# Fitting a minibinder to an HD/PDEase domain

A tryptophan in one of the target's loops, set between lysines and close to a leucine and a phenylalanine, gave this site its character: oily patches amid positive charge. The target was an HD/PDEase domain-containing protein from Bacillota, and the binder was a 66-residue miniprotein with two helices. Nobody measured binding here; every structure and outcome came from computational prediction.

Target sequence: MERINKILNNSKYKDYLNRNSFCEKDRVFCKHNLEHFLDVSRIAYIMVLEENMNVPKEIIYAIGLLHDIGRWVEYEGGEKHNKASYKMSLDILKECDFNKEEIEIILSGILNHRNSEAEGLDKIIYLADKKSRSCFLCNAEKLCKWSKEKKNLDIII

Starting binder: GHHHDDPDDNESPAERQERIALLREFLRRRAEAEVRRLGAGPELTRALRARSARRFAQAVRDMDDI

Predicted complex (target, then binder):
Amino acid sequence: MERINKILNNSKYKDYLNRNSFCEKDRVFCKHNLEHFLDVSRIAYIMVLEENMNVPKEIIYAIGLLHDIGRWVEYEGGEKHNKASYKMSLDILKECDFNKEEIEIILSGILNHRNSEAEGLDKIIYLADKKSRSCFLCNAEKLCKWSKEKKNLDIII
Amino acid sequence: GHHHDDPDDNESPAERQERIALLREFLRRRAEAEVRRLGAGPELTRALRARSARRFAQAVRDMDDI
């Protein structure tokens, strides 16, 4: 997990986390903070193990940690968060000793994390992002747009 | 039967206004409960209500982005 700790200690990463937090301090719905990013990472890795996929742990955690790091850009009237996260992640991953092939895999997961039609690892990331939300404990559950079928009203992973 | 339809994608203008009204009342009630729980004086009451207004404004912006 050496390279994951390089991401967490990266000054740009810390800055982007703080910017997200500031933009979401008054957010009523699910926040996009480090706890969420780690939940996505852990759930995705559990799913990879259960599916007997041969995907390195560092690849999965990099996707989870970075997939929403650009949300503050969208809040501030800029690009959509998946595109902003893509660009910021490319920059950070180069500084954290990820190679070209690894970066391509990670950026695909980031770009497609809201794509229900994704396949393979990108589908796992999509599902993990949805499964990471604790709807059974959410104070805004009844105000949320998600249907009952989409909400996580029970723990299943 | 609407097994292929996502209710999230088919919200009518009337349903959206209903959700906005529910958001407003939810945040108003929580702010007033907090005022009571803390025994808030005038300055703290004003601050709690101002935060509720900011949370409502952000919630309206965020309604479709969970």
């Amino acid at each position: 997990m050496e390279r994951i700790n390089k991401i967490l200690n990266n000054s740009k990463y810390k800055d982007y986390l703080n910017r997200n937090s500031f933009c979401e301090k008054d957010r009523v719905f699910c926040k996009h903070n480090l706890e969420h990013f780690l939940d996505v990472s852990r759930i995705a890795y559990i799913m990879v193990l259960e599916e007997n996929m041969n995907v390195p742990k560092e690849i999965i955690y990099a996707i989870g940690l970075l997939h929403d790091i650009g949300r503050w850009v969208e809040y501030e009237g800029g690009e959509k968060h998946n595109k902003a996260s893509y660009k910021m992640s490319l920059d950070i991953l180069k500084e954290c000793d990820f190679n070209k092939e690894e970066i391509e895999i990670i950026l695909s997961g980031i770009l497609n994390h809201r794509n229900s039609e994704a396949e393979g690892l990108d589908k796992i990331i999509y599902l993990a992002d949805k499964k990471s939300r604790s709807c059974f404990l959410c104070n805004a559950e009844k105000l949320c747009k998600w249907s009952k079928e989409k909400k996580n009203l029970d723990i299943i992973i | 039967g609407h097994h292929h339809d996502d209710p999230d994608d088919n919200e009518s203008p009337a349903e959206r206004q209903e959700r906005i009204a529910l958001l407003r009342e939810f945040l108003r009630r929580r702010a007033e409960a907090e005022v009571r729980r803390l025994g808030a004086g005038p300055e703290l009451t004003r601050a709690l209500r101002a935060r509720s207004a900011r949370r409502f404004a952000q919630a309206v912006r965020d309604m479709d982005d969970i």

At the start, the binder's first helix lay against target V28, F29 and L143, its second helix ran past target D26 and R27, and both end loops reached target W146. Each mutant was made from, and compared with, the best design so far, which we'll call the reference.

## 1. Positions 19 and 66

We begin with R to Q at position 19 and I to V at position 66. Predicted affinity decreased. Binder R19 had hydrogen-bonded to the backbone of target L143, and the shorter glutamine did not. Valine still touched target C144 and W146, but lost F29 and the backbone hydrogen bonds to H32 and R133. The whole pose shifted too, so neither substitution could be blamed alone.

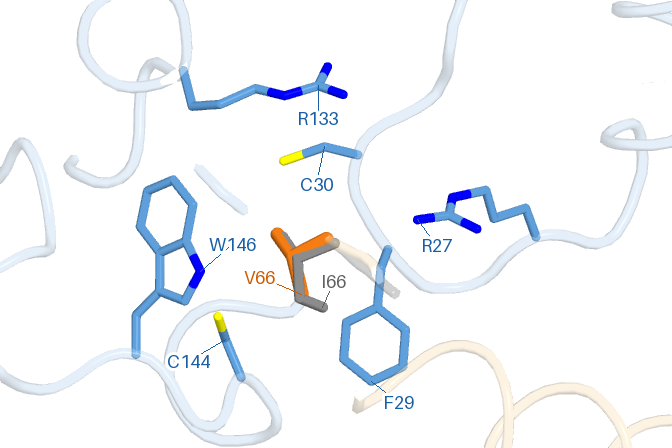
I to V at position 66 near target F29, R133, C144 and W146, with the old side chain gray, the new one orange and target residues blue. Each close-up shows one of several predicted models, with close polar atoms joined by dashes; the text goes by what most predictions agree on, which may be fewer bonds.

## 2. Positions 54 and 64

With R to Y at position 54 and D to R at position 64, computed binding went down sharply. Binder R54 had formed a salt bridge with target D26, while binder D64 had grazed target K145. The mutant could not be placed reliably. An arginine facing that lysine might have been repelled, but this was only an inference.

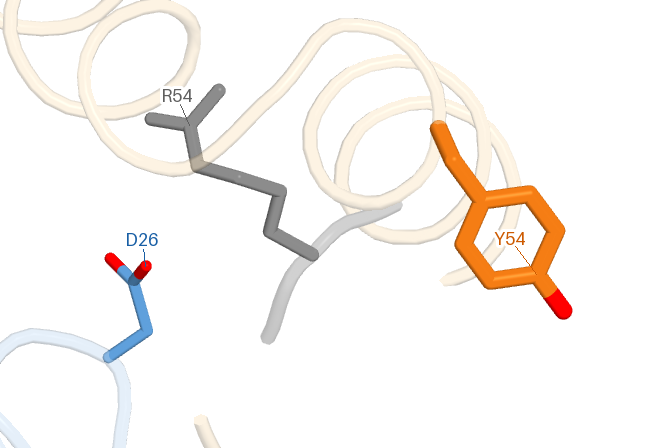
R to Y at position 54 beside target D26, with the mutant laid onto the earlier pose.

## 3. Position 11

E to D at position 11 left predicted affinity about level. The glutamate had no lasting contact, and the aspartate only brushed target K145. Binder D8 let go of target K145, W146 and S147, while binder D9 paired with target K150. This loop apparently could rearrange at little net cost.

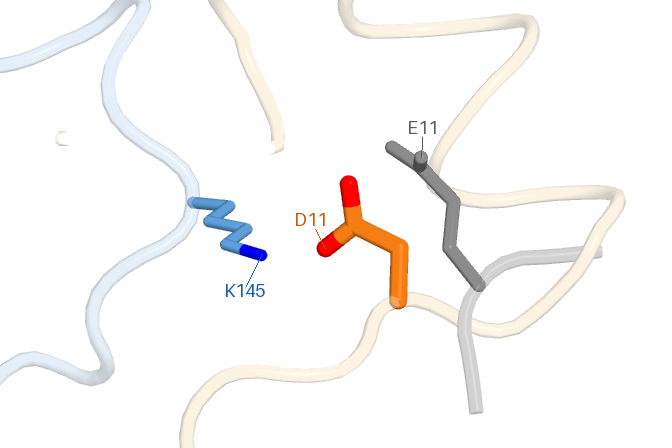
E to D at position 11 with target K145.

## 4. Position 54

Next came R to E at position 54, and computed binding hardly moved. The salt bridge to target D26 disappeared, and the glutamate found no regular partner. Binder R30 gained a hydrogen bond to that aspartate's backbone, and contacts around target V28 were reshuffled. Even a charge reversal was tolerated, so the old bridge seemed dispensable, and the starting design remained the reference.

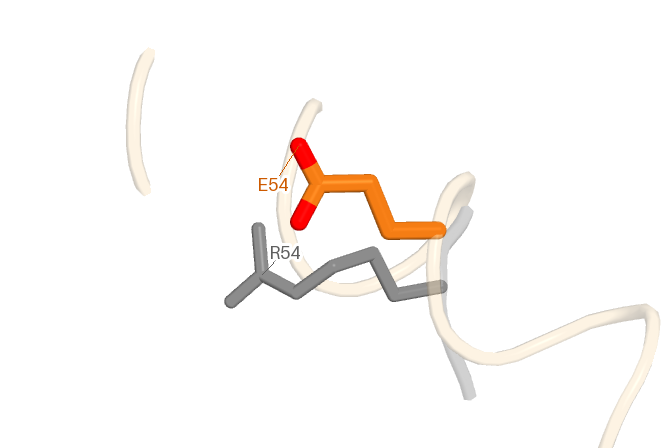
R to E at position 54, with the old binder laid onto the new pose and no target residue near enough to draw.

## 5. Positions 59 and 62

A to I at position 59, together with D to Y at position 62, was expected to hurt badly. Binder A59 had rested against target V28, and binder D62 had touched target F29 and formed a salt bridge with R27. No dependable pose emerged for the mutant. Crowding, the missing negative charge, or both could have been responsible.

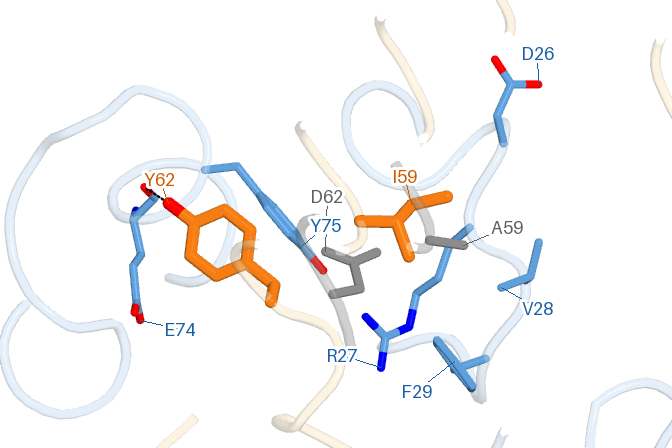
A to I at position 59 and D to Y at position 62 among target D26, R27, V28, F29, E74 and Y75.

## 6. Positions 23 and 63

This mutant combined L to D at position 23 with M to F at position 63. Predicted affinity decreased steeply. Binder L23 had nestled against target F29 and L143, and binder M63 had skimmed target F29 and K145. The new arrangement was too uncertain to interpret. Burying an aspartate among oily groups is generally costly, though the rigid phenylalanine might also have fitted poorly.

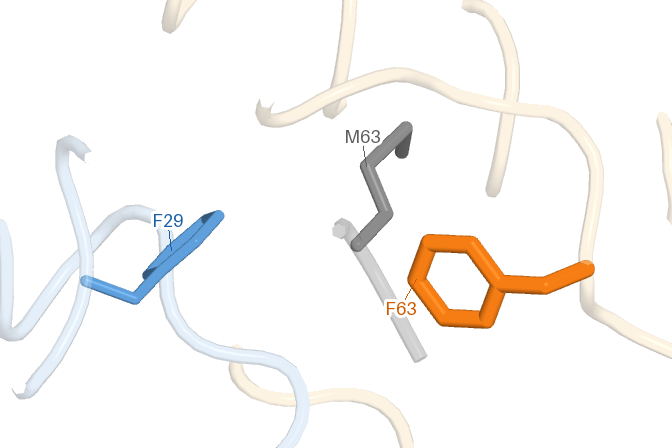
M to F at position 63 near target F29, with the mutant laid onto the earlier pose.

## 7. Positions 6 and 7

For D to W at position 6 and P to D at position 7, computed binding went up. The original pair had hardly engaged the target. Now the tryptophan lay against target Y126, L127, K130, W146 and K150, and hydrogen-bonded to the K150 backbone. The new aspartate formed salt bridges with target R114 and K130. Binder H4 and D5 gained hydrogen bonds as D8 gave up its hold.

The chemistry made sense: a broad ring can cover both hydrophobic residues and the greasy stems of lysines, while a neighboring acid meets the positive tips. Both substitutions were carried into the new reference.

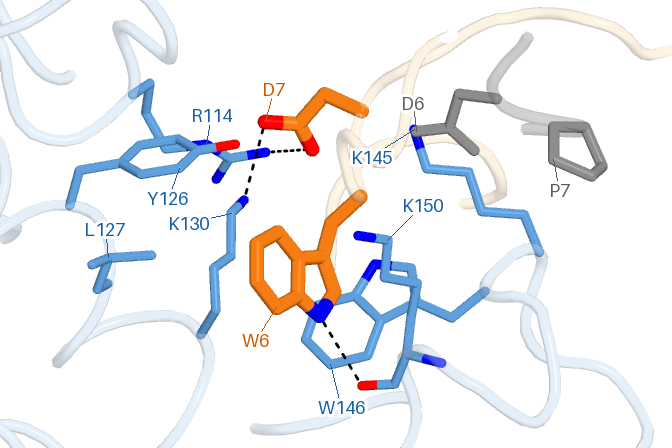
D to W at position 6 and P to D at position 7 by target R114, Y126, L127, K130, W146 and K150, with the old binder laid onto the new pose.

## 8. Positions 7 and 30

D to Y at position 7 with R to T at position 30 was expected to hurt. The tyrosine traded the salt bridges to target R114 and K130 for contact with K145 and W146. Threonine lost the arginine's faint touch on target N139. Binder R16 and R19 also ended up near the like charge of target K145. The lost bridges were a plausible cause, though not an isolated one.

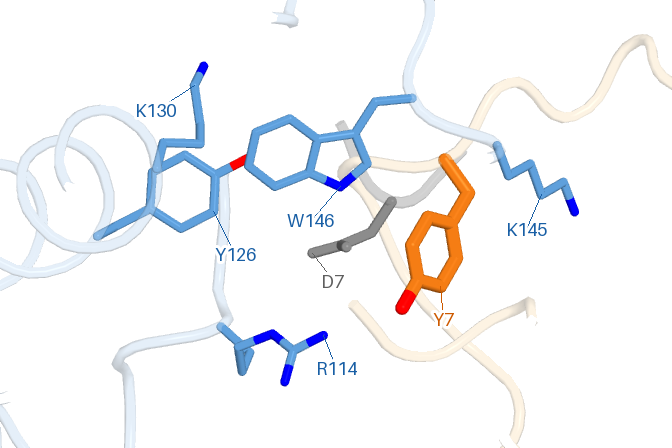
D to Y at position 7 with target R114, Y126, K130, K145 and W146.

## 9. Position 23

After L to I at position 23, predicted affinity increased. Both side chains leaned on target L143, so the local contacts did not explain the gain. Elsewhere, binder M63 settled against target F29, while binder R51 lost its bridge to target D26. Isoleucine's different branching perhaps adjusted how the helices sat. This mutant became the reference.

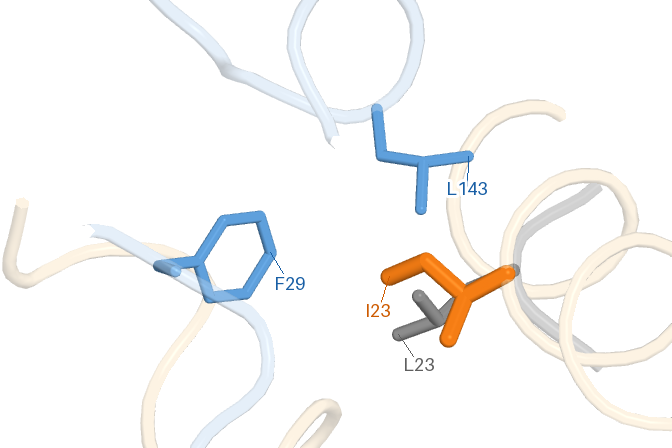
L to I at position 23 beside target F29 and L143.

## 10. Position 26

F to Y at position 26 made no real difference to computed binding. Either ring covered target N139 and L143, and the added hydroxyl found no hydrogen-bond partner there. The aromatic surface seemed to be what counted. The reference kept its phenylalanine.

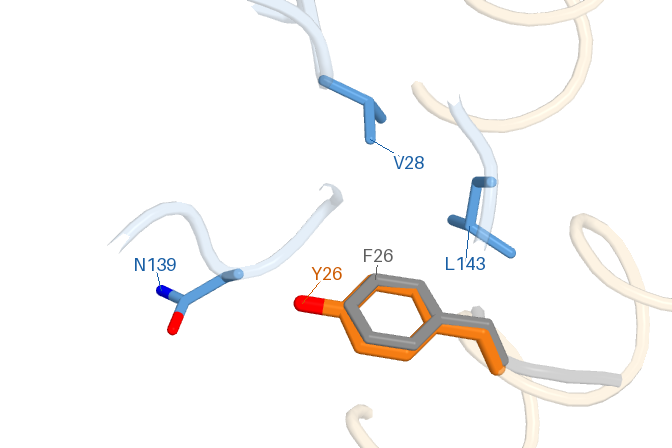
F to Y at position 26 near target V28, N139 and L143.

## 11. Positions 55 and 62

The pairing of R to I at position 55 and D to E at position 62 was expected to help. Isoleucine lay against target D26, as arginine had. Glutamate preserved the salt bridge to target R27 but no longer touched F29. Binder R51 took over from R54 in pairing with target D26. Isoleucine and glutamate may have suited this stretch of helix, but the contacts offered no clear explanation. Both joined the reference.

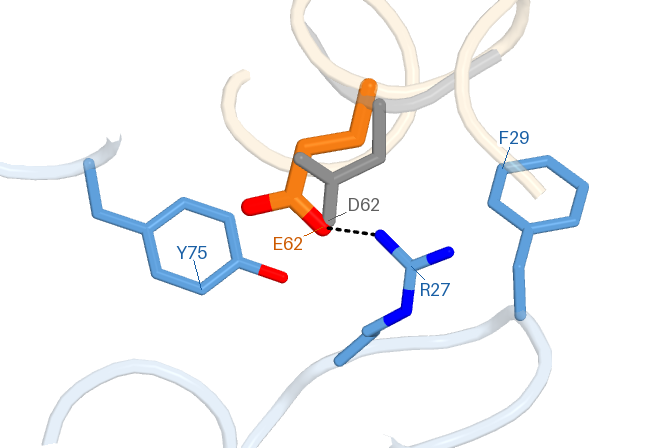
D to E at position 62 with target R27, F29 and Y75.

## 12. Positions 55 and 63

Then came I to L at position 55 and M to F at position 63, and computed binding went far down. Leucine retained the contact with target D26, and phenylalanine reached target K145 as well as F29. Far along the chain, however, binder H4 and D5 lost their hydrogen bonds. Both mutants carrying F63 had fared badly, hinting that flexible methionine fitted better, although each had a second substitution.

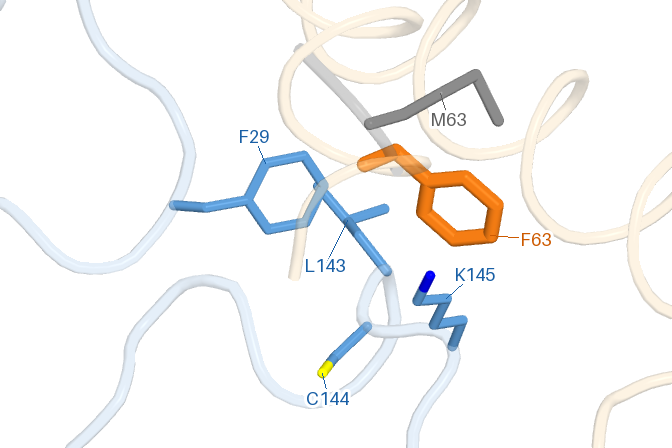
M to F at position 63 among target F29, L143, C144 and K145.

## 13. Positions 6 and 23

Here W to D at position 6 and I to L at position 23 restored two starting residues. Predicted affinity decreased greatly. Leucine still met target L143. The aspartate formed salt bridges with target K130 and K150 but abandoned Y126, L127 and W146, and binder D7 lost target R114. The drop exceeded the earlier gain from isoleucine alone, suggesting that charge pairing could not replace the tryptophan's broad contact.

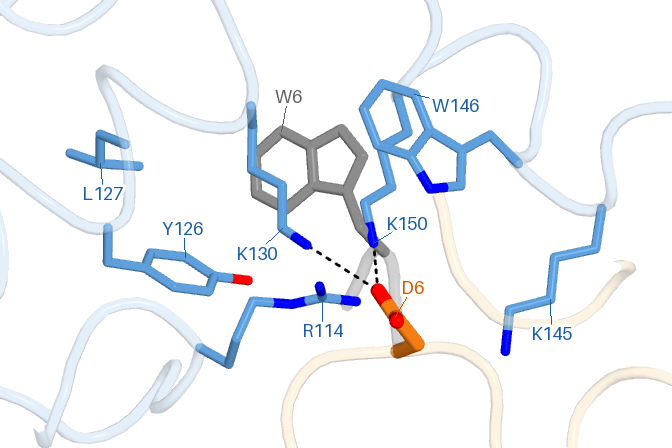
W to D at position 6 with target R114, Y126, L127, K130, W146 and K150.

## 14. Positions 19 and 64

R to K at position 19 plus D to S at position 64 was expected to hurt severely. Binder R19 had hydrogen-bonded to the backbone of target L143 and lain along K145, which the backbone of binder D64 also held. The prediction gave no trustworthy placement. Lysine, like glutamine earlier, lacked arginine's flat hydrogen-bonding head, but removing an acid near target K145 could equally have mattered.

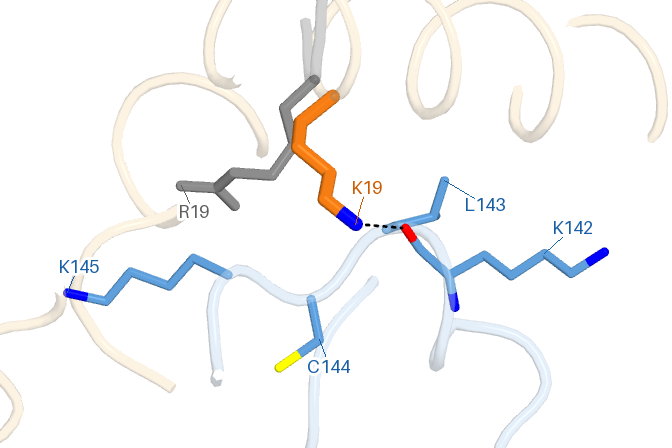
R to K at position 19 near target K142, L143, C144 and K145.

## 15. Positions 5 and 7

With D to H at position 5 and D to E at position 7, computed binding went down. Binder D5 had hydrogen-bonded to target S116 and Y126, and binder D7 had bridged to target R114 and K130. Neither replacement held a partner, and binder W6 slipped off target Y126 and L127. Keeping the charge at position 7 was not enough in this pair, so side-chain length probably mattered too.

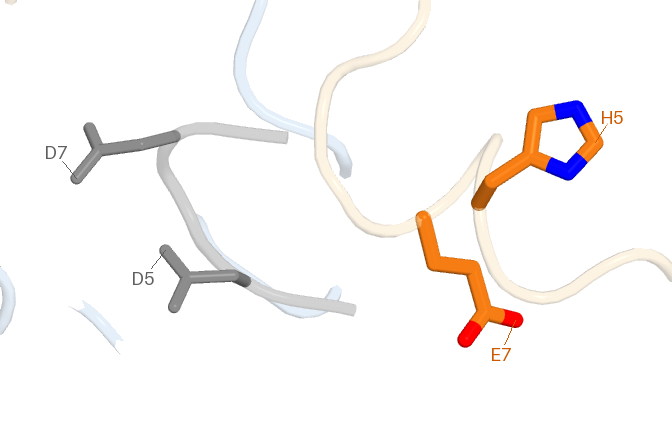
D to H at position 5 and D to E at position 7, with the old binder laid onto the new pose and no target residue within drawing range.

## 16. Positions 22 and 26

This mutant carried L to V at position 22 and F to Q at position 26. Its predicted affinity decreased by a wide margin. Valine met target L143, which leucine had only grazed. Glutamine also touched that residue and hydrogen-bonded to the backbone of target N139, but binder H4 and D5 lost their bonds. Since tyrosine had been tolerated at position 26, losing the ring was a reasonable suspect.

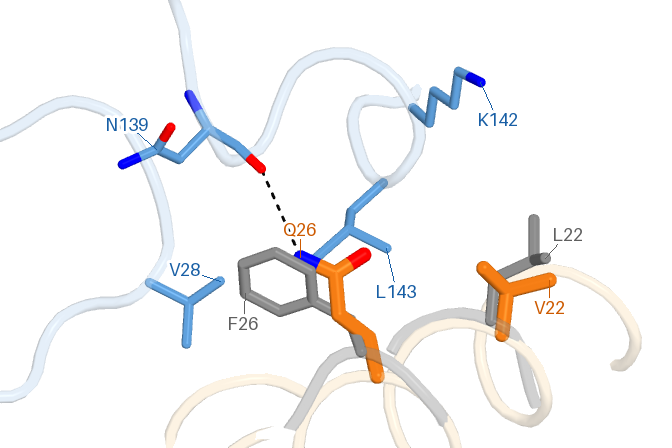
L to V at position 22 and F to Q at position 26 by target V28, N139, K142 and L143.

## 17. Positions 51 and 58

On making R to Y at position 51 and Q to S at position 58, computed binding went down heavily. Tyrosine replaced the salt bridge to target D26 with a hydrogen bond and close contact. Serine, presumably too short, lost glutamine's hydrogen bond to the backbone of target C23. The distant loop rearranged as well, again releasing binder H4 and D5, so the cost may have been spread across the interface.

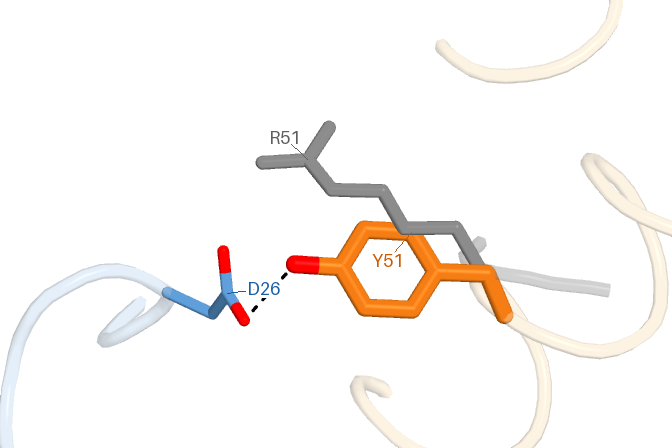
R to Y at position 51 beside target D26.

## 18. Positions 51 and 65

R to E at position 51 alongside D to S at position 65 was expected to hurt. The glutamate placed a negative charge near target D26. Serine kept the backbone bond to target R27, but exchanged salt bridges with R71 and R114 for a hydrogen bond to R71. Binder H4 and D5 also lost their partners. Both substitutions worsened the charge match, and their shares could not be separated.

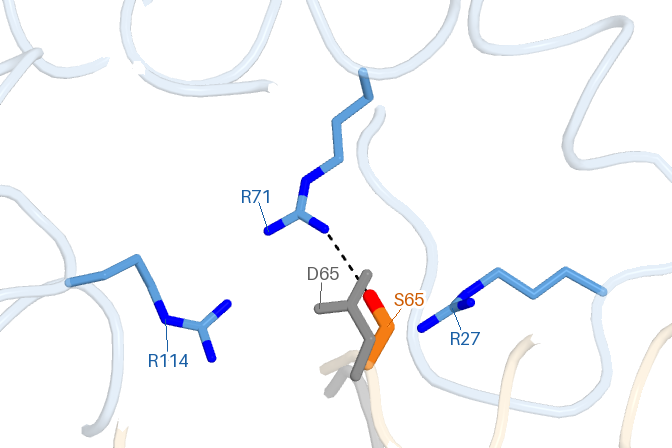
D to S at position 65 with target R27, R71 and R114.

## What the target asked of a binder

The best design was mutant 11, with a confidently modelled interface and a predicted affinity far above the start. It carried D to W at position 6, P to D at position 7, L to I at position 23, R to I at position 55 and D to E at position 62.

Final binder: GHHHDWDDDNESPAERQERIALIREFLRRRAEAEVRRLGAGPELTRALRARSARIFAQAVREMDDI

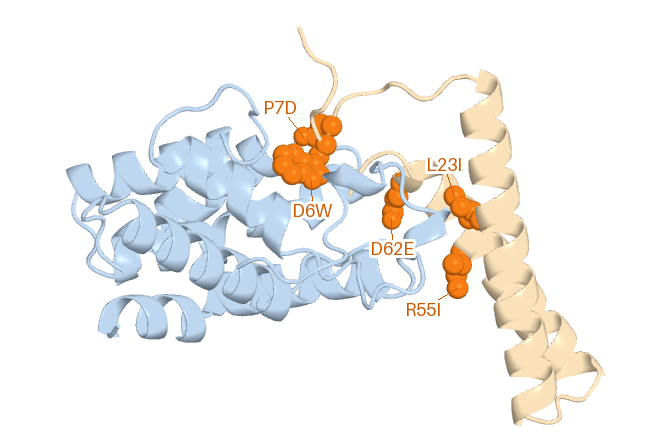
The whole final complex, with the target pale blue, the binder pale orange and side chains that differ from the start as orange spheres.

Most substitutions came in pairs, so these preferences remained inferences. In the binder's opening loop, the predictions favored a large aromatic at position 6, against target Y126, L127 and W146, flanked by short acids: position 5 for target S116 and Y126, and position 7 for target R114 and K130.

Along the first helix, they favored arginine at position 19, isoleucine at 23 and an aromatic ring at 26, all gathered around target L143. Along the second, the preferred design had arginine at 51 and isoleucine at 55 by target D26, glutamine at 58 reaching the target's backbone, an acid at 62 for target R27, and methionine at 63 on target F29. Its tail offered an acid at 65 to target R71 and R114, and isoleucine at 66 to target F29 and W146.

The predictions argued against putting charge in place of the oily side chains at binder positions 6 and 23, adding bulk at 59, 62 or 63, and removing the acids that faced the target's arginines and lysines.